Target: ADP-ribosyl-(dinitrogen reductase) hydrolase from Pseudomonadota, possibly one domain of it: MKNLITSQSVLDHIWEKHQLRRVDVEECFLNHFESKYIEDDRTKNKTNPPTYWFISENHQSVRLKVACVFKDGHVYLKTAYPPNEVELSIYNNSK

Starting nanobody, numbered straight along the chain: QVQLQESGGGLVQAGGSLRLSCAASRSIDNDLHMNWYRQPPGMQRELVATIISGDLTKYADSVKGRFTISRDRARNTVYLQMNSLKPEDTGVYYCNAKIFSPRLGRLVDYWGQGTQVTVSS

Structure prediction before any mutation:
Amino acid sequence: MKNLITSQSVLDHIWEKHQLRRVDVEECFLNHFESKYIEDDRTKNKTNPPTYWFISENHQSVRLKVACVFKDGHVYLKTAYPPNEVELSIYNNSK
Amino acid sequence: QVQLQESGGGLVQAGGSLRLSCAASRSIDNDLHMNWYRQPPGMQRELVATIISGDLTKYADSVKGRFTISRDRARNTVYLQMNSLKPEDTGVYYCNAKIFSPRLGRLVDYWGQGTQVTVSS
Repeated sequence: MKNLITSQSVLDHIWEKHQLRRVDVEECFLNHFESKYIEDDRTKNKTNPPTYWFISENHQSVRLKVACVFKDGHVYLKTAYPPNEVELSIYNNSK
Repeated sequence: QVQLQESGGGLVQAGGSLRLSCAASRSIDNDLHMNWYRQPPGMQRELVATIISGDLTKYADSVKGRFTISRDRARNTVYLQMNSLKPEDTGVYYCNAKIFSPRLGRLVDYWGQGTQVTVSS
């Protein structure tokens, strides 16, 4: 996924905390059928351009939250991790 | 804001090959998803293949190993190479683009008009 941009520090973080690799994130984008993104508009996490997140699965059916920024036709990875129940509820109830 | 136009459909005997083309009215190099769907007679539209920007691909199980999605960045065109065609591959084939809209905060679907593929036994 050439348009997926990530830093080594982001990759190291998701590996250290969650045992996730770039391929897990790419699989989440492939499996994201719903076209649904949620803006992270919390004051402490606000970015410009805005950070968006979604919930999908990797090819091992592990449920993952992916947070990213869309800029100039590129997708910048911010983080990925298994969502908690609050995040699942927010995602499932958003339209 | 993209117009999609499919071409390359037609009648082919079982075991034959076709290549479908989807021409986009603008650059699609960094669009999130480009997809092929098909609608068999009397059935609902189903996903056949997807390509994410950077050439990551996924296929429906029924077409794996027979169909290949690809893109020509210079021509703003997505292709579906269909080999070893079967009568069950008969249907209308649609090109689809999913493009992130910053205004709407979501992916927006754009559809072509479709091209008929008929596979005779």

Every structure and every change in binding below was computed by a model; nothing was tested in the lab.

## Round 1: positions 56 and 107

Two mutations were made together: leucine 56 to phenylalanine and leucine 107 to isoleucine. Leu56, in CDR2, lay against the target's Glu26 and Leu30. Leu107, in CDR3, sat against the target's Ser35 and Tyr37 and shared a backbone-to-backbone hydrogen bond with Ser35.

The pair was predicted to be strongly harmful, so the reference stayed as it was. The model could not place the variant reliably, which leaves no new contacts to read. Phenylalanine is bulkier than leucine and may have crowded the CDR2 contact, but the two mutations were not separated.

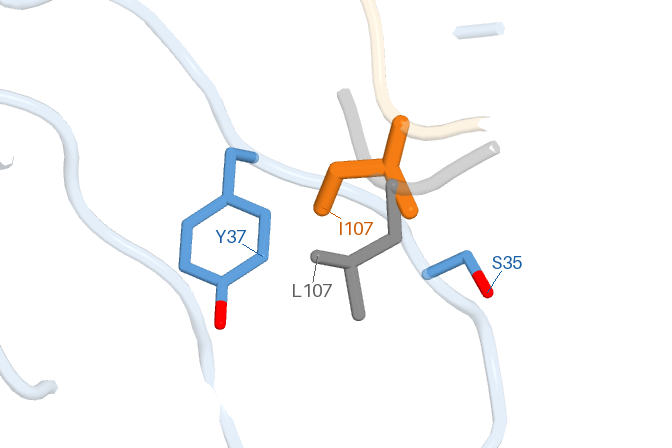
Leucine 107 (gray) to isoleucine (orange), laid onto the earlier design's pose, with the target's Ser35 and Tyr37 in blue. Dashes in these pictures mark polar contacts in a single prediction; some don't hold up in repeat predictions, and the text doesn't count them.

## Round 2: positions 52 and 58

Isoleucine 52 became tyrosine and lysine 58 became arginine, both in CDR2. Ile52 rested against the target's Met1, Phe29 and Leu30. Lys58 touched the target's Leu30 and hydrogen-bonded to its Asn31.

Together these mutations were predicted to be strongly harmful, and the reference was kept. Again the variant had no trustworthy placement. Arginine keeps lysine's positive charge, whereas tyrosine brings extra bulk and a polar hydroxyl to a largely greasy contact. That makes Tyr52 the likelier problem, though this is only an inference.

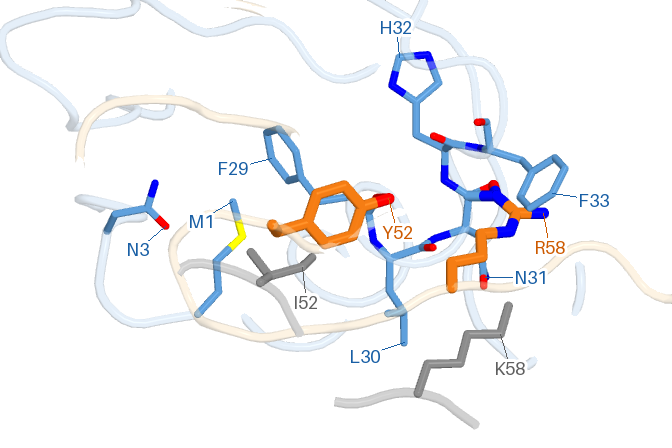
Isoleucine 52 to tyrosine and lysine 58 to arginine, with the target's Met1, Asn3, Phe29, Leu30, Asn31, His32 and Phe33.

## Round 3: positions 33, 54 and 57

Three mutations were combined: histidine 33 to aspartate in CDR1, and glycine 54 to asparagine and threonine 57 to asparagine in CDR2. The side chain of His33 hydrogen-bonded to the backbone of the target's Phe29. Gly54 only grazed the target's Met1 and Lys2, and Thr57 made a similarly light contact with its Leu30.

The trio was predicted to be strongly harmful and was not adopted. No dependable pose came out of the model. Aspartate is smaller than histidine, lacks its ring and carries a negative charge, so it may have been a poor replacement, but the blame cannot be assigned to one position.

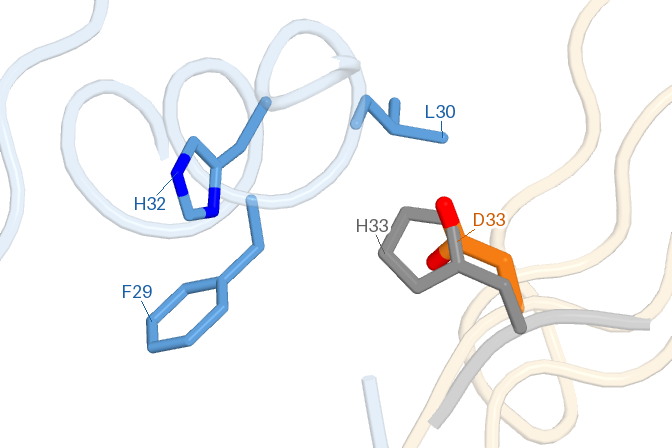
Histidine 33 to aspartate, laid onto the earlier design's pose, with the target's Phe29, Leu30 and His32.

## Round 4: positions 53 and 100

Serine 53 was changed to glutamate and phenylalanine 100 to tyrosine. Ser53, in CDR2, shared a backbone-to-backbone hydrogen bond with the target's Lys2 and touched Asn3. Phe100, in CDR3, lay against the target's Tyr37, Tyr52 and Phe70, an aromatic cluster.

This pair was predicted to be plainly harmful, so the reference did not change. The variant's placement was too uncertain to show what either new side chain did. One possible reason is that tyrosine put a polar hydroxyl where phenylalanine had been wholly nonpolar, though the larger, charged Glu53 could equally have contributed.

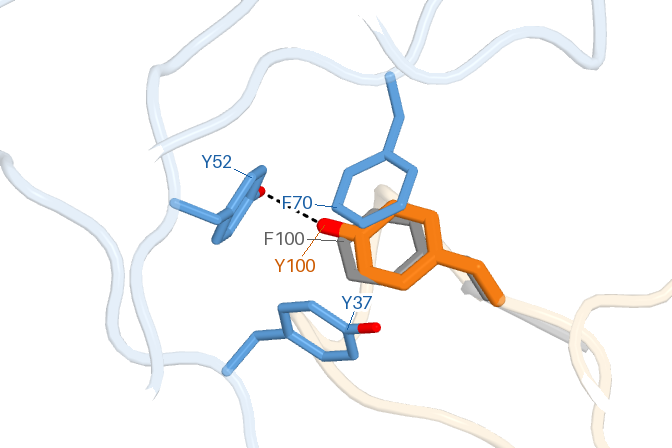
Phenylalanine 100 to tyrosine, with the target's Tyr37, Tyr52 and Phe70.

## Round 5: positions 31, 104 and 107

This round combined aspartate 31 to alanine in CDR1 with leucine 104 to alanine and leucine 107 to isoleucine in CDR3. Neither Asp31 nor Leu104 had a steady contact with the target. Leu107 still had its backbone hydrogen bond to the target's Ser35 and its contact with Ser35 and Tyr37.

The combination was predicted to be plainly helpful, and all three mutations were carried into the reference. Ile107 kept its contact with Ser35 and Tyr37, although the backbone hydrogen bond was no longer seen. Ala31 came lightly against the target's Asn3, and the binder's unchanged Leu32 now rested on the target's Phe29. That extra nonpolar contact may have helped, but the contacts do not show which mutation mattered.

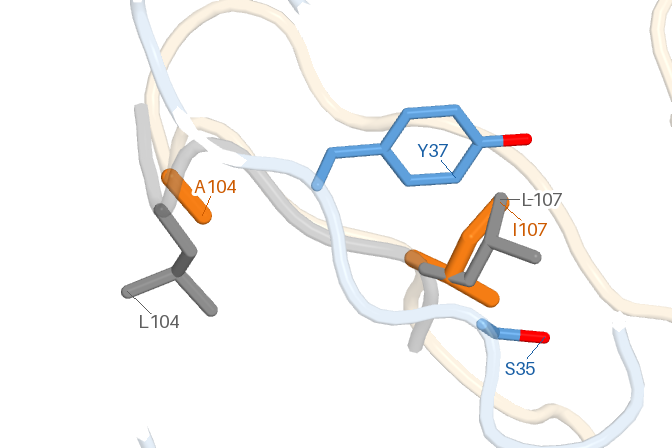
Leucine 107 to isoleucine and leucine 104 to alanine, with the target's Ser35 and Tyr37.

## Round 6: positions 50 and 100

Threonine 50 was changed to methionine and phenylalanine 100 to leucine. Thr50, in CDR2, made only slight contact with the target's Leu30. Phe100 lay against the target's Tyr52 and Phe70.

These mutations were predicted to be strongly harmful, and neither was kept. Met50 did gain contact with the target's Leu30 and Phe33, but Leu100 lost Tyr52, touching Phe70 and Gly73 instead. The whole pose shifted: His33 exchanged its hydrogen bond with the Phe29 backbone for one with the target's Tyr37, and Arg106 formed a salt bridge with the target's Glu39. Leucine lacks the aromatic ring that suited this cluster, which may be part of the cost.

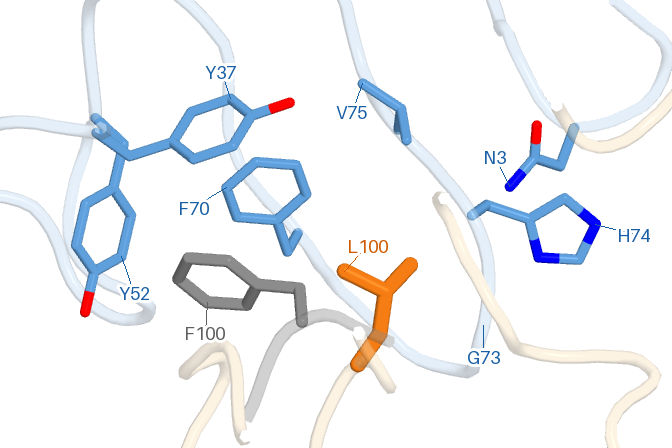
Phenylalanine 100 to leucine, with the target's Asn3, Tyr37, Tyr52, Phe70, Gly73, His74 and Val75.

## Round 7: positions 33 and 52

Histidine 33 became tyrosine and isoleucine 52 became leucine. His33 hydrogen-bonded through its side chain to the backbone of the target's Phe29 and touched Leu30. Ile52 rested on the target's Met1 and Leu30.

The pair was predicted to be plainly helpful, and both mutations entered the reference. Tyr33 kept the hydrogen bond to the Phe29 backbone and also lay against Phe29 itself. Leu52 touched Met1, Phe29 and Leu30, and the binder's Leu56 gained contact with Met1. Elsewhere, the binder's Arg73 was no longer close to the target's Lys2, which has the same charge. Tyrosine can offer both a ring and a polar hydroxyl, a plausible match for this spot, but the gain belongs to the pair.

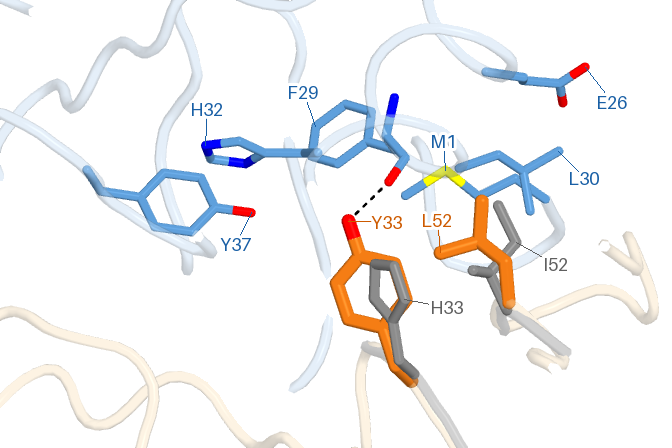
Isoleucine 52 to leucine and histidine 33 to tyrosine, with the target's Met1, Glu26, Phe29, Leu30, His32 and Tyr37.

## Round 8: positions 53 and 56

In CDR2, serine 53 was changed to leucine and leucine 56 to asparagine. Ser53 was hydrogen-bonded to the target's Lys2, backbone to backbone, and to Asn3. Leu56 lay against the target's Met1, Glu26 and Leu30.

The prediction was strongly harmful, so the reference stood. The model gave no reliable placement. The swap put a greasy side chain at a polar contact and a polar one at a mostly greasy contact, a mismatch that could explain the result without showing which half was worse.

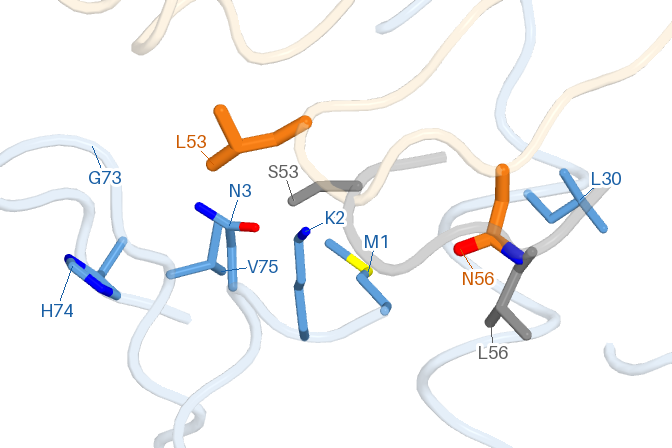
Serine 53 to leucine and leucine 56 to asparagine, with the target's Met1, Lys2, Asn3, Leu30, Gly73, His74 and Val75.

## Round 9: positions 33 and 105

Tyrosine 33 was cut back to alanine, and glycine 105 in CDR3 was changed to leucine. Tyr33 held its hydrogen bond to the Phe29 backbone and its contact with the Phe29 ring. Gly105 only brushed the target's Tyr52.

Together they were predicted to be strongly harmful and were dropped. Ala33 had no steady contact with the target, while Leu105 merely skimmed Pro50 and Tyr52. The pose moved, and the binder's Leu52 and Leu56 lost some of their contacts. Alanine has neither a ring nor a polar group, so losing Tyr33 is a likely cause, though Leu105 may have added to it.

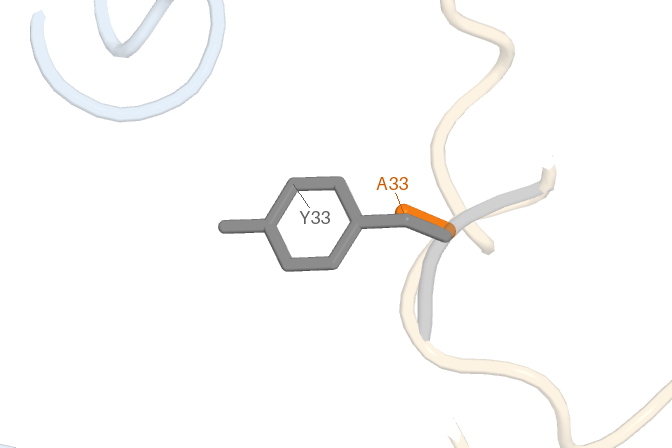
Tyrosine 33 to alanine, with the old binder laid onto the new pose; no target residue is close enough to be drawn.

## Round 10: positions 54 and 100

Glycine 54 became leucine, and phenylalanine 100 again became tyrosine. Gly54 lightly touched the target's Lys2. Phe100 lay against the target's Tyr52 and Phe70.

This combination was predicted to be strongly harmful, leaving the reference unchanged. No pose was reliable enough to interpret. Tyr100 had now appeared in two unfavorable pairs with different partners, which is consistent with a hydroxyl being unwelcome there, but Leu54 is also much bulkier than glycine.

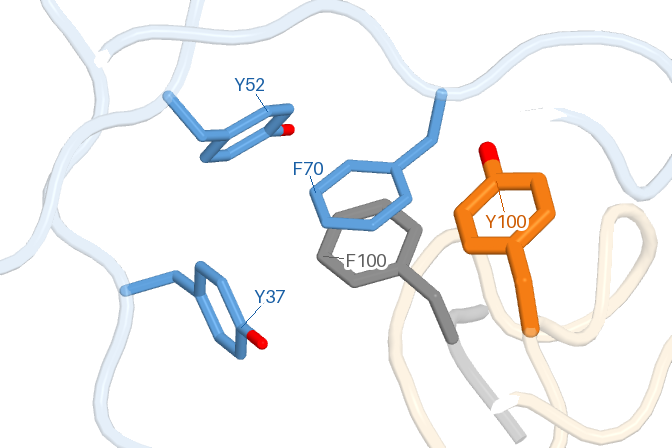
Phenylalanine 100 to tyrosine, laid onto the earlier design's pose, with the target's Tyr37, Tyr52 and Phe70.

## Round 11: positions 53 and 107

Serine 53 was changed to glycine and isoleucine 107 to glutamine. Ser53 had its hydrogen bonds to the target's Lys2 and Asn3. Ile107 rested on the target's Ser35 and Tyr37.

The two mutations were predicted to be plainly helpful, and both were carried forward. Gly53 kept only light contacts with Met1, Lys2 and Asn3. Gln107 held on to Ser35 and Tyr37 and added a hydrogen bond to Ser35. A polar side chain facing a serine is a reasonable source of the gain, but the pair was not split.

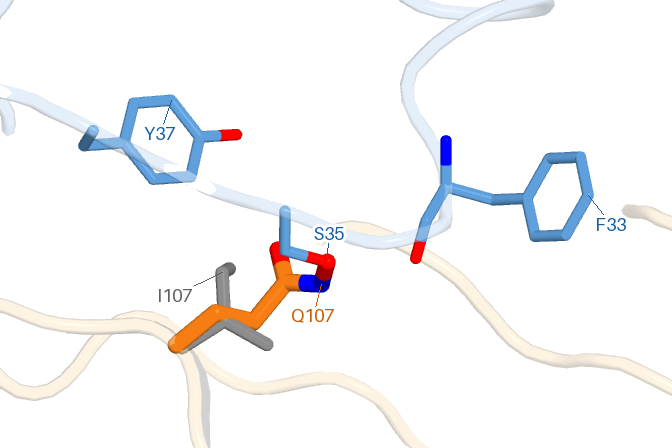
Isoleucine 107 to glutamine, with the target's Phe33, Ser35 and Tyr37.

## Round 12: positions 33, 58 and 98

Tyrosine 33 became asparagine, lysine 58 became asparagine, and lysine 98 in CDR3 became leucine. Tyr33 hydrogen-bonded to the backbone of the target's Phe29 and His32 and touched Phe29. Lys58 hydrogen-bonded to the target's Asn31. Lys98 was only lightly in contact with Phe33 and Ser35.

The trio was predicted to be strongly harmful and was not taken up. Asn33 found no steady contact, and Asn58 merely grazed Leu30, losing the bond to Asn31. Leu98 did settle against Ser35. Asparagine is shorter than both residues it replaced, so lost reach is a plausible reason.

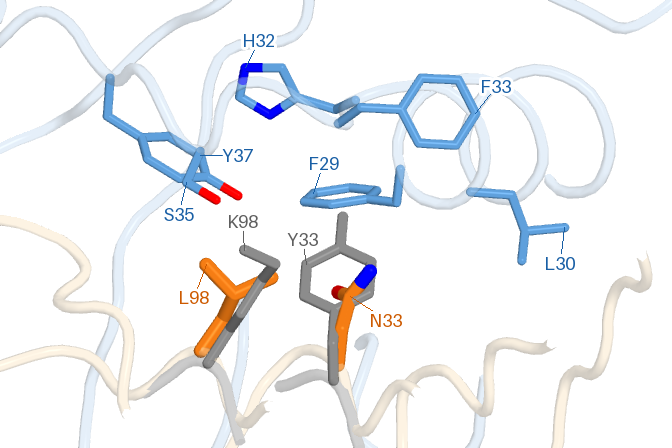
Tyrosine 33 to asparagine and lysine 98 to leucine, with the target's Phe29, Leu30, His32, Phe33, Ser35 and Tyr37.

## Round 13: positions 56 and 102

Leucine 56 was changed to isoleucine, and proline 102 in CDR3 to tyrosine. Leu56 lay against the target's Met1, Glu26 and Leu30, while Pro102 just reached Tyr52.

The pair was predicted to be strongly harmful, and the reference remained. With no dependable pose, the contacts cannot explain why. Isoleucine is as greasy as leucine but differently branched, so shape may matter at 56; the much larger Tyr102 is an equally open suspect.

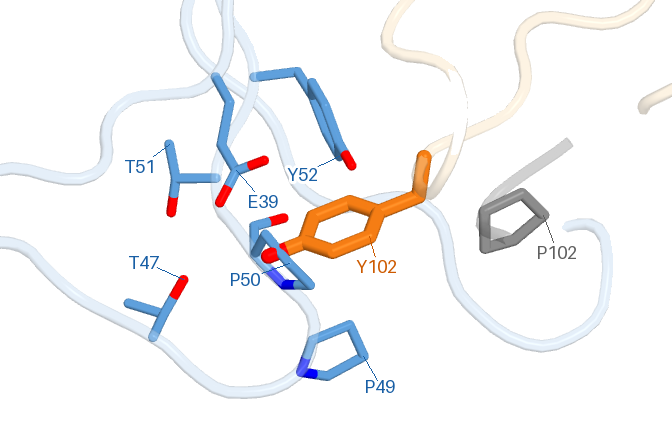
Proline 102 to tyrosine, laid onto the earlier design's pose, with the target's Glu39, Thr47, Pro49, Pro50, Thr51 and Tyr52.

## Round 14: positions 30, 53 and 107

Asparagine 30 in CDR1 became aspartate, glycine 53 returned to serine, and glutamine 107 became leucine. Asn30 lightly touched the target's Gly73. Gly53 grazed Met1, Lys2 and Asn3, and Gln107 had its hydrogen bond to Ser35 and its contact with Ser35 and Tyr37.

As a set these were predicted to be harmless, with binding about the same, and the reference was kept. Ser53 regained hydrogen bonds to Lys2 and Asn3, while Leu107 lost the one to Ser35. Those changes may have offset each other. Asp30 touched Gly73 as lightly as before.

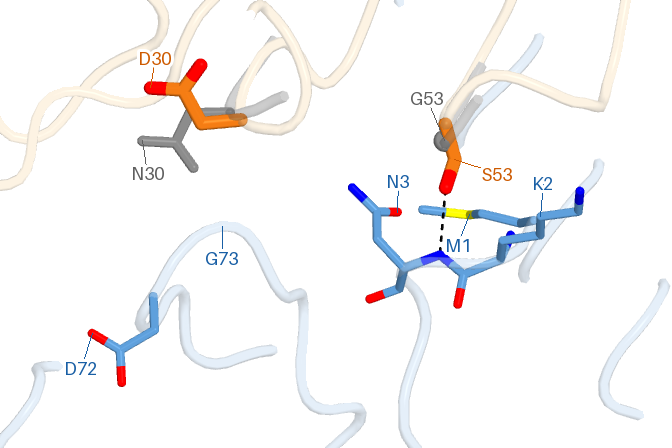
Glycine 53 to serine and asparagine 30 to aspartate, with the target's Met1, Lys2, Asn3, Asp72 and Gly73.

## Round 15: positions 53 and 56

Glycine 53 was again changed to serine, this time with leucine 56 to tyrosine. Gly53 had only its light contacts with Met1, Lys2 and Asn3. Leu56 lay against the target's Met1, Glu26 and Leu30.

The pair was predicted to be strongly harmful and was set aside. Ser53 made the same hydrogen bonds as in the previous round, where it had been tolerated in other company. Tyr56 gained a hydrogen bond to Glu26 but lost Met1. This points to Tyr56 as the likelier burden, perhaps because it is larger and more polar than leucine.

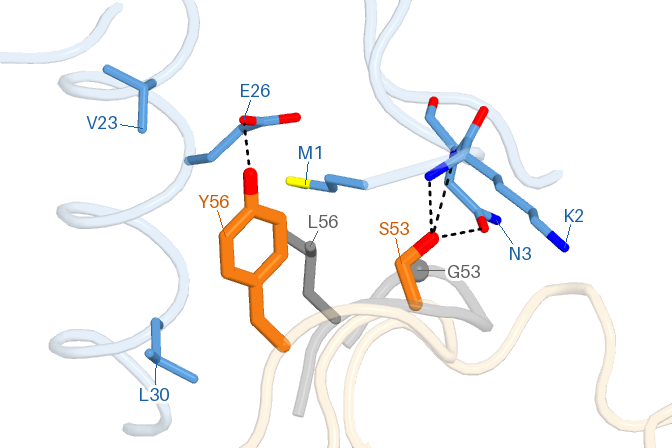
Leucine 56 to tyrosine and glycine 53 to serine, with the target's Met1, Lys2, Asn3, Val23, Glu26 and Leu30.

## Round 16: positions 29 and 33

In CDR1, aspartate 29 was changed to phenylalanine and tyrosine 33 to tryptophan. Asp29 slightly touched the target's Gly73. Tyr33 hydrogen-bonded to the backbone of Phe29 and His32 and lay against Phe29.

These mutations were predicted to be strongly harmful and went no further. Trp33 touched Phe29, Leu30 and Phe33 but lost both backbone hydrogen bonds. Phe29 of the binder had no steady contact, and the binder's Leu32 came away from the target's Phe29. More aromatic surface apparently did not make up for the lost hydrogen bonds, although the binder's Phe29 may share the blame.

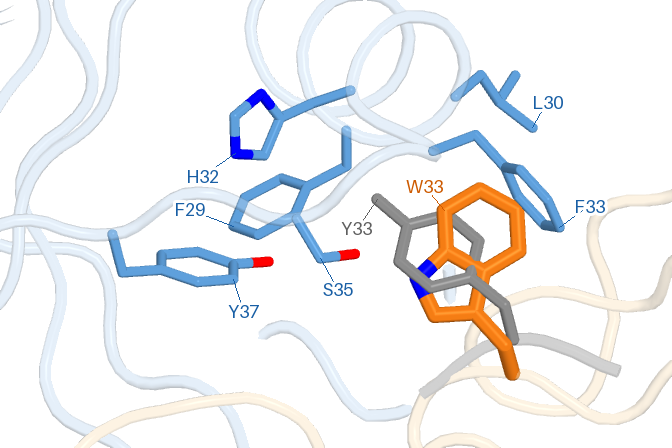
Tyrosine 33 to tryptophan, with the target's Phe29, Leu30, His32, Phe33, Ser35 and Tyr37.

## Round 17: positions 32 and 56

Leucine 32 in CDR1 became isoleucine, and leucine 56 once more became tyrosine. Leu32 rested on the target's Phe29, and Leu56 on Met1, Glu26 and Leu30.

The prediction was strongly harmful, and the reference was retained. The model could not settle on a placement. Tyr56 had now done badly beside two different partners, which fits a preference for a smaller, nonpolar side chain; the effect of Ile32 remains unknown.

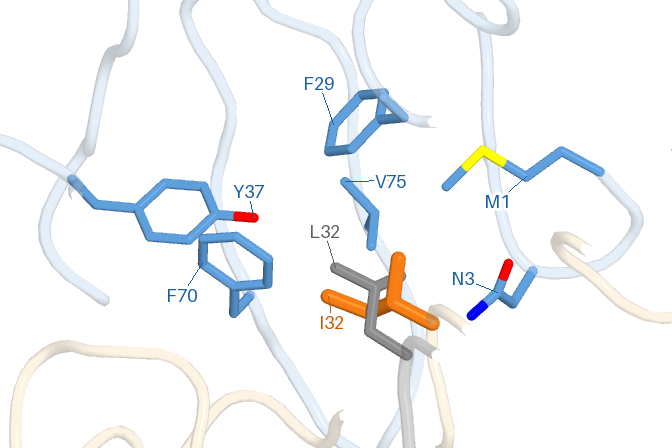
Leucine 32 to isoleucine, with the target's Met1, Asn3, Phe29, Tyr37, Phe70 and Val75.

## The best design and what the target wants

The best design was the reference set in round 11. It differs from the start by alanine 31, tyrosine 33, leucine 52, glycine 53, alanine 104 and glutamine 107. It was predicted to bind far better than the start, with moderate confidence in its modelled interface.

Best design: QVQLQESGGGLVQAGGSLRLSCAASRSIDNALYMNWYRQPPGMQRELVATILGGDLTKYADSVKGRFTISRDRARNTVYLQMNSLKPEDTGVYYCNAKIFSPRAGRQVDYWGQGTQVTVSS

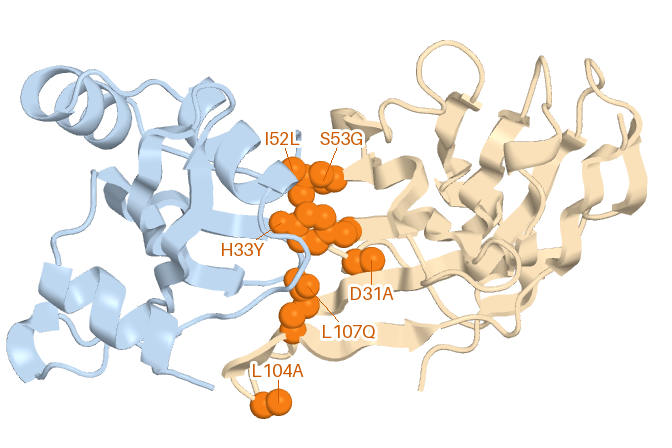
The whole final complex, target pale blue and binder pale orange, with the side chains that differ from the start as orange spheres.

The predictions favor a greasy CDR2 contact with the target's Met1, Phe29 and Leu30. Leucine served at 52 and 56; every replacement tried at 56 (phenylalanine, asparagine, isoleucine, tyrosine) came in a harmful combination. Next to them, Asp55, never mutated, hydrogen-bonded to the backbone of Met1 and Lys2 in the final model.

Position 33 appears to want a ring together with a polar group that can reach the target's backbone. Tyrosine did this; aspartate, alanine, asparagine and tryptophan each lack part of it, and all appeared in harmful sets. At 100, phenylalanine suits the target's aromatic Tyr37, Tyr52 and Phe70, and neither tyrosine nor leucine did well in company. Lysine 58 is worth keeping for its bond to Asn31, though its replacements were never tested alone.

Position 107 is more forgiving: leucine, isoleucine and glutamine all kept contact with Ser35 and Tyr37, and glutamine added a hydrogen bond. At 53, glycine and serine were both tolerated, while glutamate and leucine appeared only in harmful pairs, so small is the safer choice.

The predictions advise against bulk or misplaced polarity in the CDR2 contact, and against trading away Tyr33's hydrogen bonds for more surface. Because no mutation was tried alone, these remain leads to be tested one at a time.